# Antibody variants against a bacterial DUF222 domain-containing protein

The target is a bacterial DUF222 domain-containing protein, or possibly one domain of it.

Target sequence: MVEYLIDRRGGFTGLPASGTCTDQSLDPEARRALDGLLDSPGSLPDDPGADRFTYTVTRVSGSARTTRAIPESLLPDAVRQVVKEQI

Starting antibody Fv, numbered sequentially along each chain: VH: QVQLKQSDAELVKPGASVKISCKASGYTFTESNMHWVKQKPEQGLDWIGYINPDTGKAKYNEKFKDKVTLTADKSSSTASMHLNSLTSEDSAVYFCKRVSSDDEYWGQGTTLTVSS VL: DILMTQSHKFMSTSVGDRVSITCKASQDIIMVLAWYQQKPGRSPKVLIYSASKRFTGVPDRFTGSGSGTDFTLTISNVQSEDLTDYFCQQELYYPFTFGVGTKLELK

All structures here are computed models, and all binding outcomes are predictions drawn from them, not measurements.

## Heavy-chain CDR3 and the light-chain CDR2 region

Round 1 introduces heavy-chain Ser100→Thr + light-chain Tyr49→Leu, and predicted affinity falls. In the starting design, Ser100 only grazes target Pro28, while the framework residue Tyr49 rests against target Arg32. The variant cannot be placed reliably on the target. Losing an aromatic face beside the arginine is a plausible cause, but neither mutation is tested alone. The starting design remains the current lead.

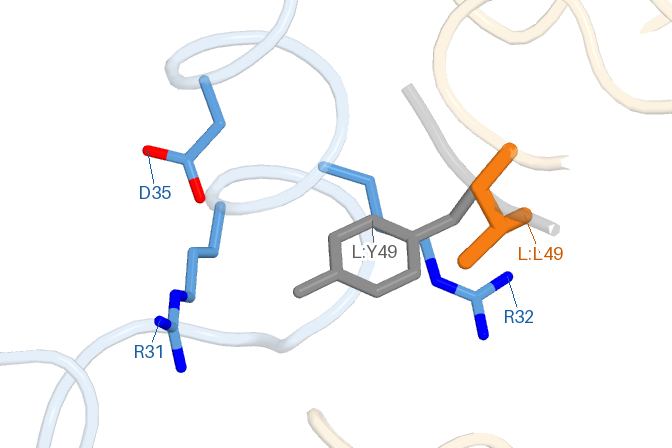
Light-chain Tyr49→Leu near target Arg31, Arg32 and Asp35, with the old side chain in gray, the new one in orange and target residues in blue. Only one of the repeated predictions is pictured each time, with dashes for its possible hydrogen bonds; some don't hold up in repeat predictions, and the text doesn't count them.

In round 2, heavy-chain Val99→Ile + Ser101→Tyr is expected to improve binding. Ile99 keeps the valine's contact with target Pro28 and also reaches Arg32. Tyr101 lies against target Asp23 and Arg31, where serine only skimmed Pro28 and Arg31. The larger CDR3 side chains probably bury more surface, although heavy-chain His35 stops packing against target Glu29. Both mutations pass into the current lead.

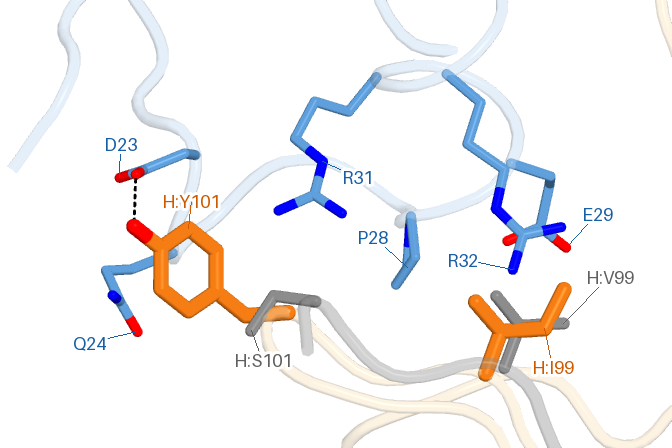
Heavy-chain Val99→Ile + Ser101→Tyr with target Asp23, Gln24, Pro28, Glu29, Arg31 and Arg32.

Round 3 tests light-chain Phe55→Trp, whose predicted effect is strongly unfavorable. Phe55, in CDR2, is another ring against target Arg32, and with tryptophan no dependable binding mode emerges. The larger indole may not fit among the side chains surrounding the arginine. Phenylalanine stays.

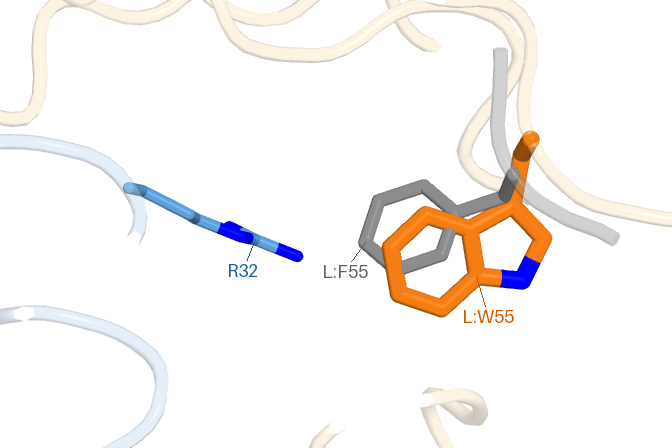
Light-chain Phe55→Trp beside target Arg32, with the variant laid onto the earlier design's pose.

Should round 4's light-chain Lys53→Tyr be adopted, the target is predicted to be held more weakly. Lys53 touches target Asp35 and forms a salt bridge with Asp39, though it also lies near the positive Arg59. The tyrosine variant's placement is uncertain, but pairing with the acidic side of the helix seems to outweigh that repulsion. Lysine is retained.

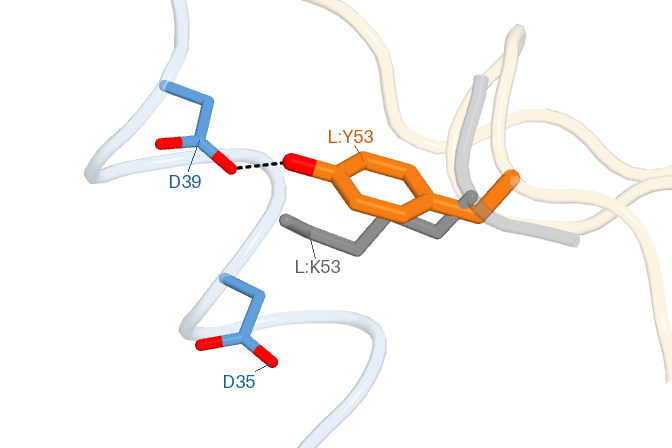
Light-chain Lys53→Tyr near target Asp35 and Asp39.

## Around target Glu29 and Leu37

Round 5 brings heavy-chain Tyr50→Arg, with predicted affinity essentially unaltered. An arginine in CDR2 could in principle pair with target Glu29, but like the tyrosine it makes only marginal contact, and no salt bridge forms. The current lead is unchanged.

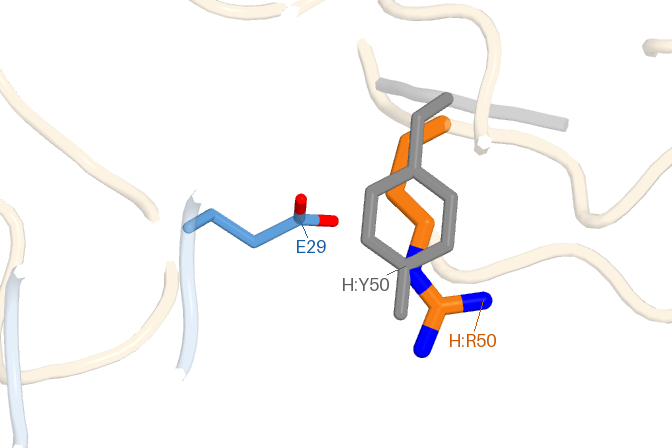
Heavy-chain Tyr50→Arg near target Glu29.

Light-chain Phe96→Trp, in round 6, is expected to strengthen binding. The CDR3 phenylalanine has no persistent contact with the target, whereas the longer tryptophan reaches Glu29. Closing that gap may explain the gain, which comes even as heavy-chain Ile99 loses touch with target Arg32. Trp96 joins the current lead.

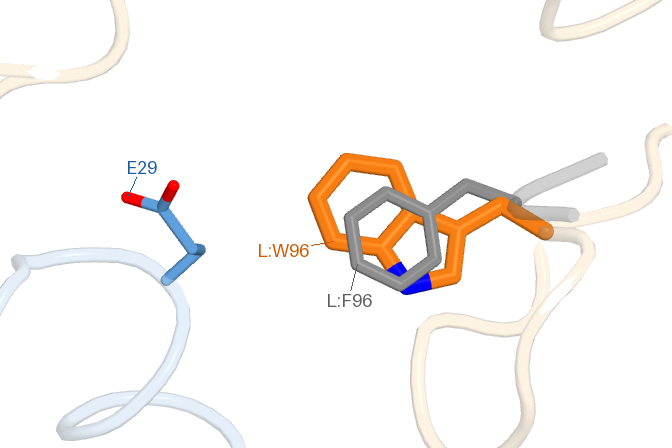
Light-chain Phe96→Trp beside target Glu29.

For light-chain Ile30→Tyr, in round 7, the computed effect is favorable. This CDR1 position already meets target Leu37, Leu44 and Pro45, and tyrosine adds Ser40 and Leu74. A broad ring appears well suited to this mostly hydrophobic patch between helix and loop.

Elsewhere, heavy-chain His35 again packs against target Glu29, and light-chain Lys53 gains a salt bridge to target Asp35. The heavy chain loses hydrogen bonds from Asn33 to target Asp27 and from the backbones of Ser100 and Asp103 to target Arg32. Tyr30 is carried forward.

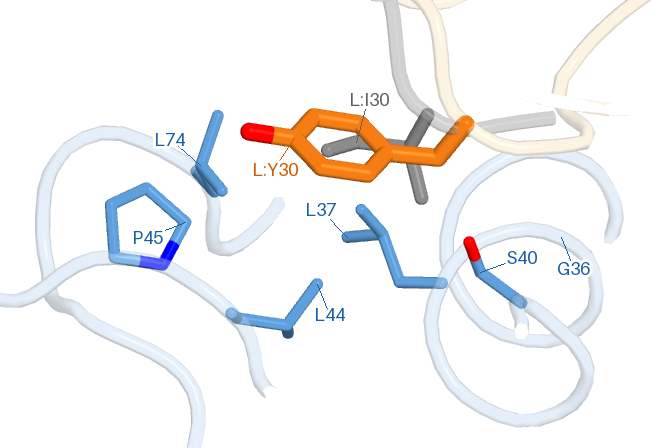
Light-chain Ile30→Tyr among target Gly36, Leu37, Ser40, Leu44, Pro45 and Leu74.

With round 8's heavy-chain Asp102→Leu + light-chain Trp96→Phe, the target should be held about equally tightly in the model. Leu102 brushes target Arg31, where aspartate had no lasting contact. Phe96 gives up target Glu29, and heavy-chain Glu104 packs less against target Arg32. Either the leucine offsets these losses or Trp96 matters less in this background; the contacts do not settle which. The current lead keeps Asp102 and Trp96.

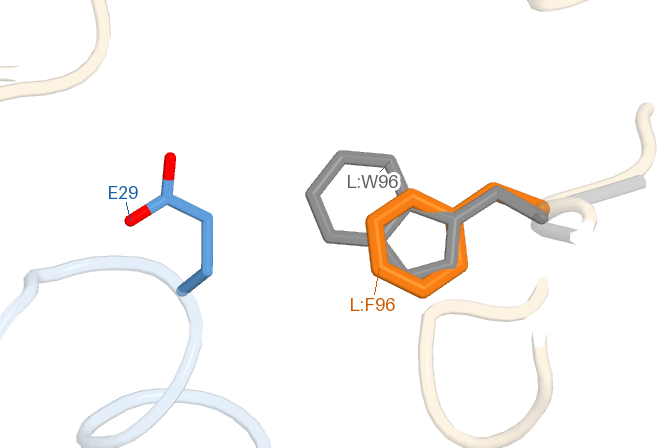
Light-chain Trp96→Phe near target Glu29.

Round 9 makes light-chain Tyr30→Asn, and predicted affinity is severely compromised. Asparagine retains only target Leu37, abandoning Ser40, Leu44, Pro45 and Leu74. Heavy-chain packing against target Pro28 and Glu29 also lapses, as does the light-chain salt bridge to target Asp35, while some heavy-chain hydrogen bonds return. A short polar side chain seems unable to cover the hydrophobic patch, and Tyr30 stays.

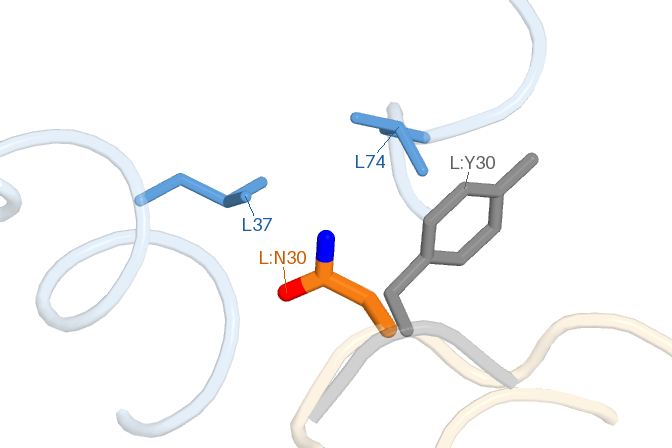
Light-chain Tyr30→Asn near target Leu37 and Leu74, with the old binder laid onto the new pose.

## Along the target helix from Pro28 to Asp39

In round 10, light-chain Tyr49→Gln is expected to leave binding much as it is. Glutamine still lies against target Arg32 and adds a hydrogen bond to it, perhaps compensating for the lost contacts of light-chain Phe55 with target Arg32 and light-chain Lys53 with target Asp35. Position 49 therefore need not be aromatic, which qualifies the reading of round 1. The current lead keeps tyrosine.

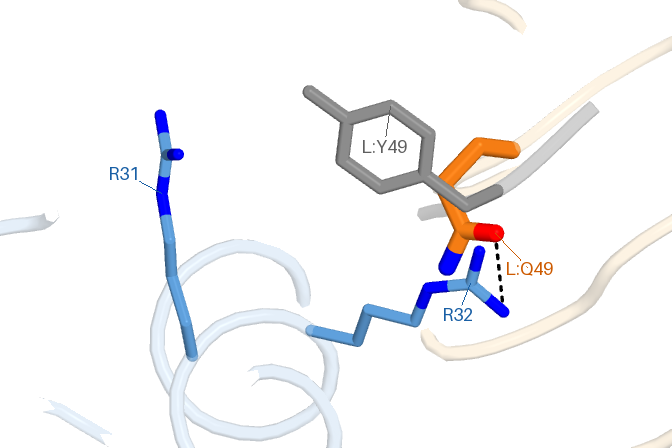
Light-chain Tyr49→Gln beside target Arg31 and Arg32.

Round 11 combines heavy-chain Tyr101→Gln + light-chain Ser50→Trp, with a markedly unfavorable predicted effect. Gln101 hydrogen-bonds to target Arg31 and the Asp23 backbone but loses the ring's packing against both. Trp50 keeps serine's hydrogen bond to the target Arg32 backbone and spreads over Arg32, Asp35 and Gly36. Meanwhile, light-chain Lys53 loses its salt bridges to target Asp35 and Asp39. Crowding by the tryptophan or loss of the tyrosine ring could be responsible, and neither mutation is kept.

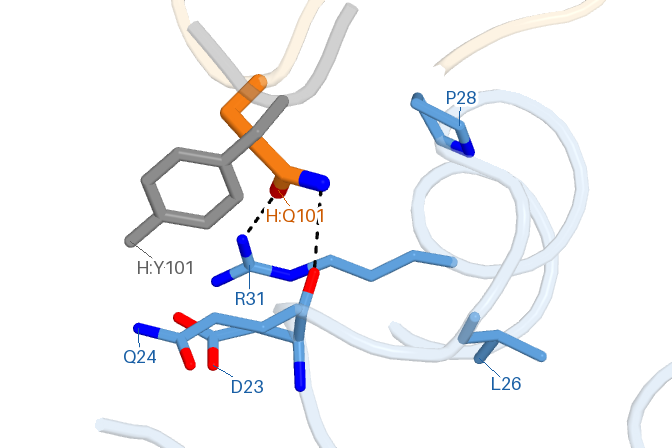
Heavy-chain Tyr101→Gln with target Asp23, Gln24, Leu26, Pro28 and Arg31.

Adopting round 12's heavy-chain His35→Arg + light-chain Met31→Thr is predicted to loosen the hold on the target greatly. Arg35, in CDR1, exchanges histidine's hydrogen bond to target Glu29 for a salt bridge. Met31 stretches across target Gly36, Asp39, Ser40 and Pro41, whereas threonine only packs against Ser40 and hydrogen-bonds to the Gly36 backbone. The new polar interactions may not repay the lost coverage, or the arginine may fit poorly. The current lead stands.

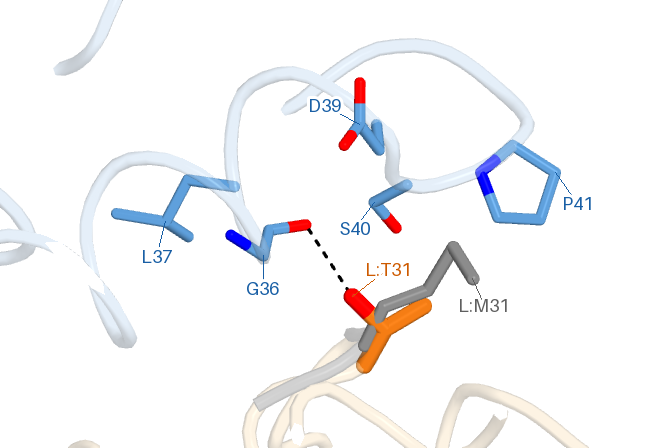
Light-chain Met31→Thr with target Gly36, Leu37, Asp39, Ser40 and Pro41.

Round 13, light-chain Val32→Ile + Lys53→Arg, lowers predicted affinity. Ile32 adds target Leu37 to valine's contacts with Ala33 and Gly36, but light-chain Tyr30 loses target Ser40. Arg53 pairs with target Asp39, no longer with Asp35, and remains close to Arg59. These conservative enlargements may disturb an already close fit, though their effects cannot be separated. Both are discarded.

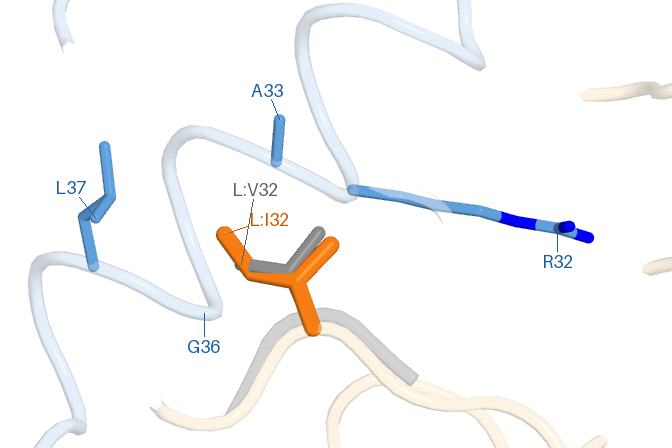
Light-chain Val32→Ile against target Arg32, Ala33, Gly36 and Leu37.

## Target Arg32 and the flanking surfaces

In round 14, heavy-chain Glu104→Leu is expected to weaken binding substantially. The CDR3 glutamate both packs against target Arg32 and forms a salt bridge with it, while leucine hardly reaches it. Heavy-chain Tyr101 picks up target Arg32 and Asp35, but heavy-chain Ile99 loses target Pro28 and light-chain Lys53 loses target Asp35. The missing charge partner is the likely cause, and Glu104 stays.

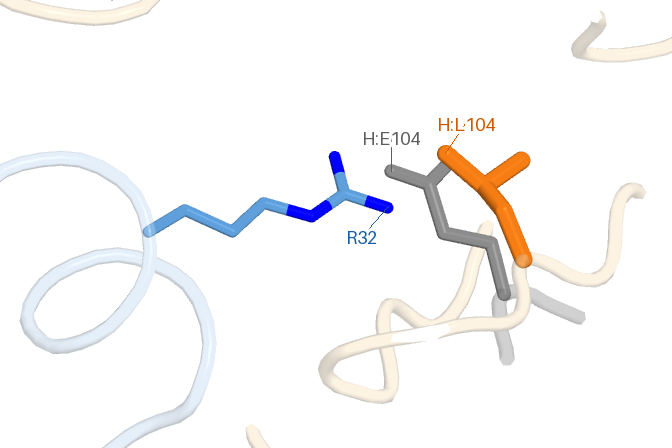
Heavy-chain Glu104→Leu beside target Arg32.

The computed effect of heavy-chain Glu104→Ala, in round 15, is unfavorable, though less so than leucine's. The salt bridge and the same Pro28 and Asp35 contacts disappear, but the backbones of heavy-chain Ser100 and Tyr101 now hydrogen-bond to target Arg32. Alanine may leave room for this partial compensation. Both replacements point to a need for negative charge here, and the current lead is unchanged.

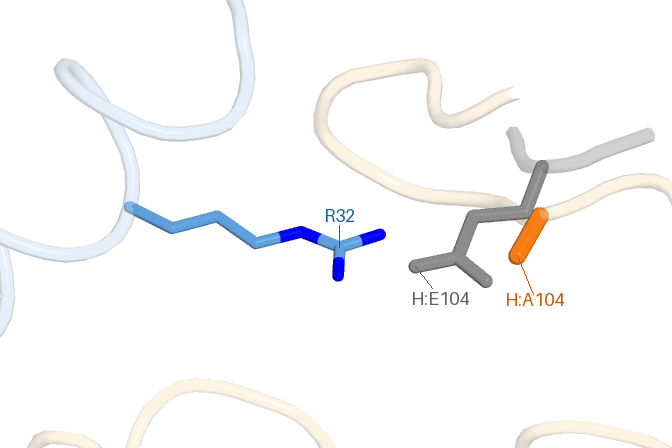
Heavy-chain Glu104→Ala beside target Arg32.

Should round 16's heavy-chain Tyr101→Phe + Asp103→Ala be adopted, the target is predicted to be held more tightly. Tyr101 packs against target Asp23 and Arg31 and hydrogen-bonds to Asp23. Phe101 instead lies against Asp23 and Gln24, with its backbone hydrogen-bonded to Arg31. Position 103 only skims target Arg32 with either side chain. The hydroxyl thus appears dispensable, but the gain cannot be assigned to one mutation. Both enter the current lead.

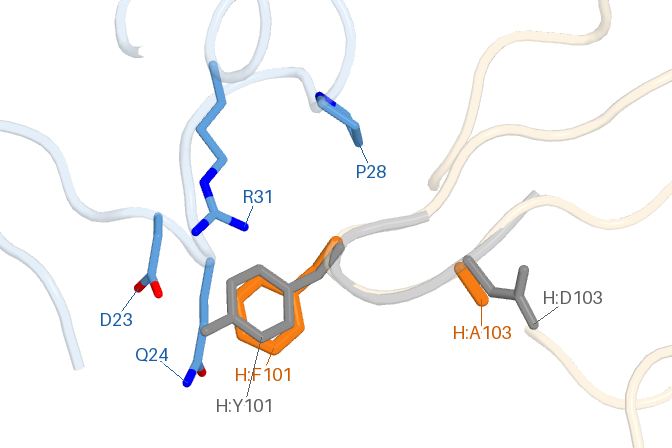
Heavy-chain Tyr101→Phe + Asp103→Ala with target Asp23, Gln24, Pro28 and Arg31.

Round 17 tries light-chain Ser50→Thr, leaving predicted affinity about the same. Threonine trades the hydrogen bond to the target Arg32 backbone for packing against Asp35, and light-chain Met31 slips off target Pro41. The exchange appears roughly even, and serine is retained.

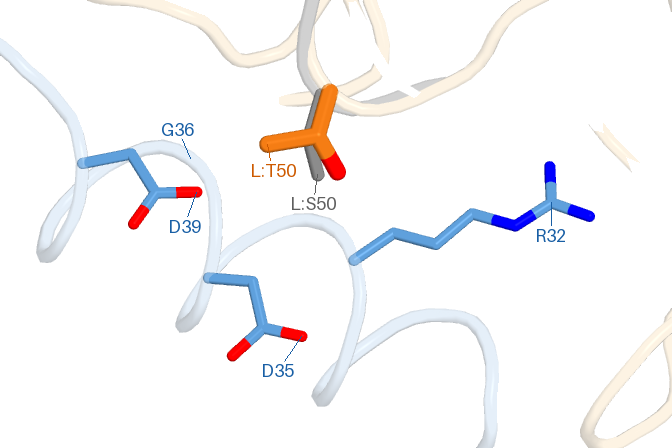
Light-chain Ser50→Thr with target Arg32, Asp35, Gly36 and Asp39.

In round 18, heavy-chain Ser100→Tyr + light-chain Tyr30→Ile is expected to weaken binding sharply. Despite its size, Tyr100 only grazes target Pro28 and Arg32. Ile30 keeps target Leu37, Leu44 and Pro45 but gives up Ser40 and Leu74. Heavy-chain Phe101 also loses its bond to target Arg31, and light-chain Met31 loses target Gly36. The drop agrees with rounds 7 and 9, although Tyr100 may contribute. Neither mutation is kept.

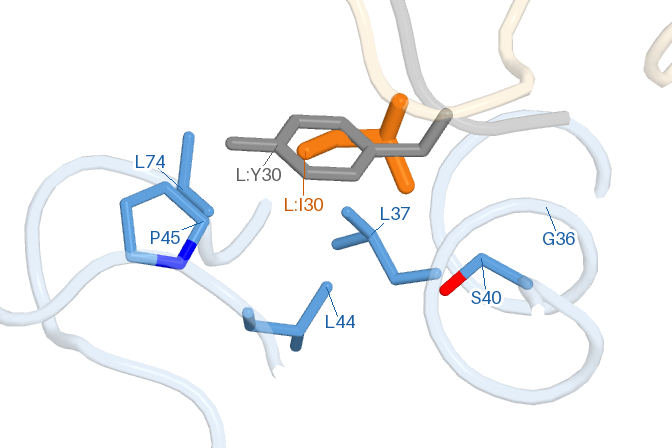
Light-chain Tyr30→Ile among target Gly36, Leu37, Ser40, Leu44, Pro45 and Leu74.

## The resulting design

The best design is the current lead from round 16, carrying heavy-chain Val99→Ile + Ser101→Phe + Asp103→Ala and light-chain Ile30→Tyr + Phe96→Trp. Its interface is modeled with confidence, and it is predicted to bind far better than the starting design.

Final sequence: VH: QVQLKQSDAELVKPGASVKISCKASGYTFTESNMHWVKQKPEQGLDWIGYINPDTGKAKYNEKFKDKVTLTADKSSSTASMHLNSLTSEDSAVYFCKRISFDAEYWGQGTTLTVSS VL: DILMTQSHKFMSTSVGDRVSITCKASQDIYMVLAWYQQKPGRSPKVLIYSASKRFTGVPDRFTGSGSGTDFTLTISNVQSEDLTDYFCQQELYYPWTFGVGTKLELK

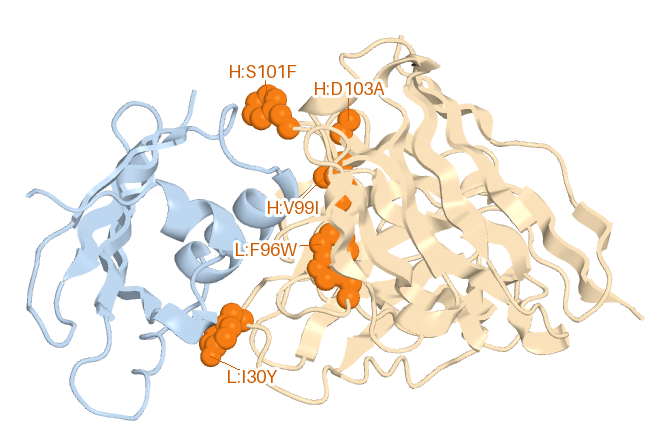
The whole final complex, with the target in pale blue, the binder in pale orange and the side chains that differ from the start as orange spheres.

## What the target wants from a binder

The predictions favor a binder that surrounds target Arg32 with acidic and aromatic side chains. Heavy-chain Glu104 and light-chain Glu91 supply the salt bridges, although only the former was varied. Light-chain Phe55 and Tyr49 supply the packing, and glutamine serves about as well at 49. Farther along the helix, target Asp39 favors a positive partner, light-chain Lys53.

The hydrophobic patch of target Leu37, Leu44, Pro45 and Leu74 favors a broad ring, with tyrosine the best residue tried at light-chain 30. Beside it, the favored designs keep the long light-chain Met31 and the compact Val32. At the other end, they place heavy-chain Ile99 on target Pro28 and an aromatic heavy-chain residue 101 against target Asp23. Target Glu29 is met by hydrogen bonds from heavy-chain Asn33 and His35 and by light-chain Trp96, whose benefit may depend on the background.

The predictions argue against neutralizing heavy-chain Glu104, shrinking light-chain Tyr30, or placing tryptophan at light-chain 55 or tyrosine at light-chain 53. Bulky residues at light-chain 50 and heavy-chain 100 also warrant caution, though they were tested only in pairs. Variants that give up broad packing for new polar contacts generally fare no better in these models, and often much worse.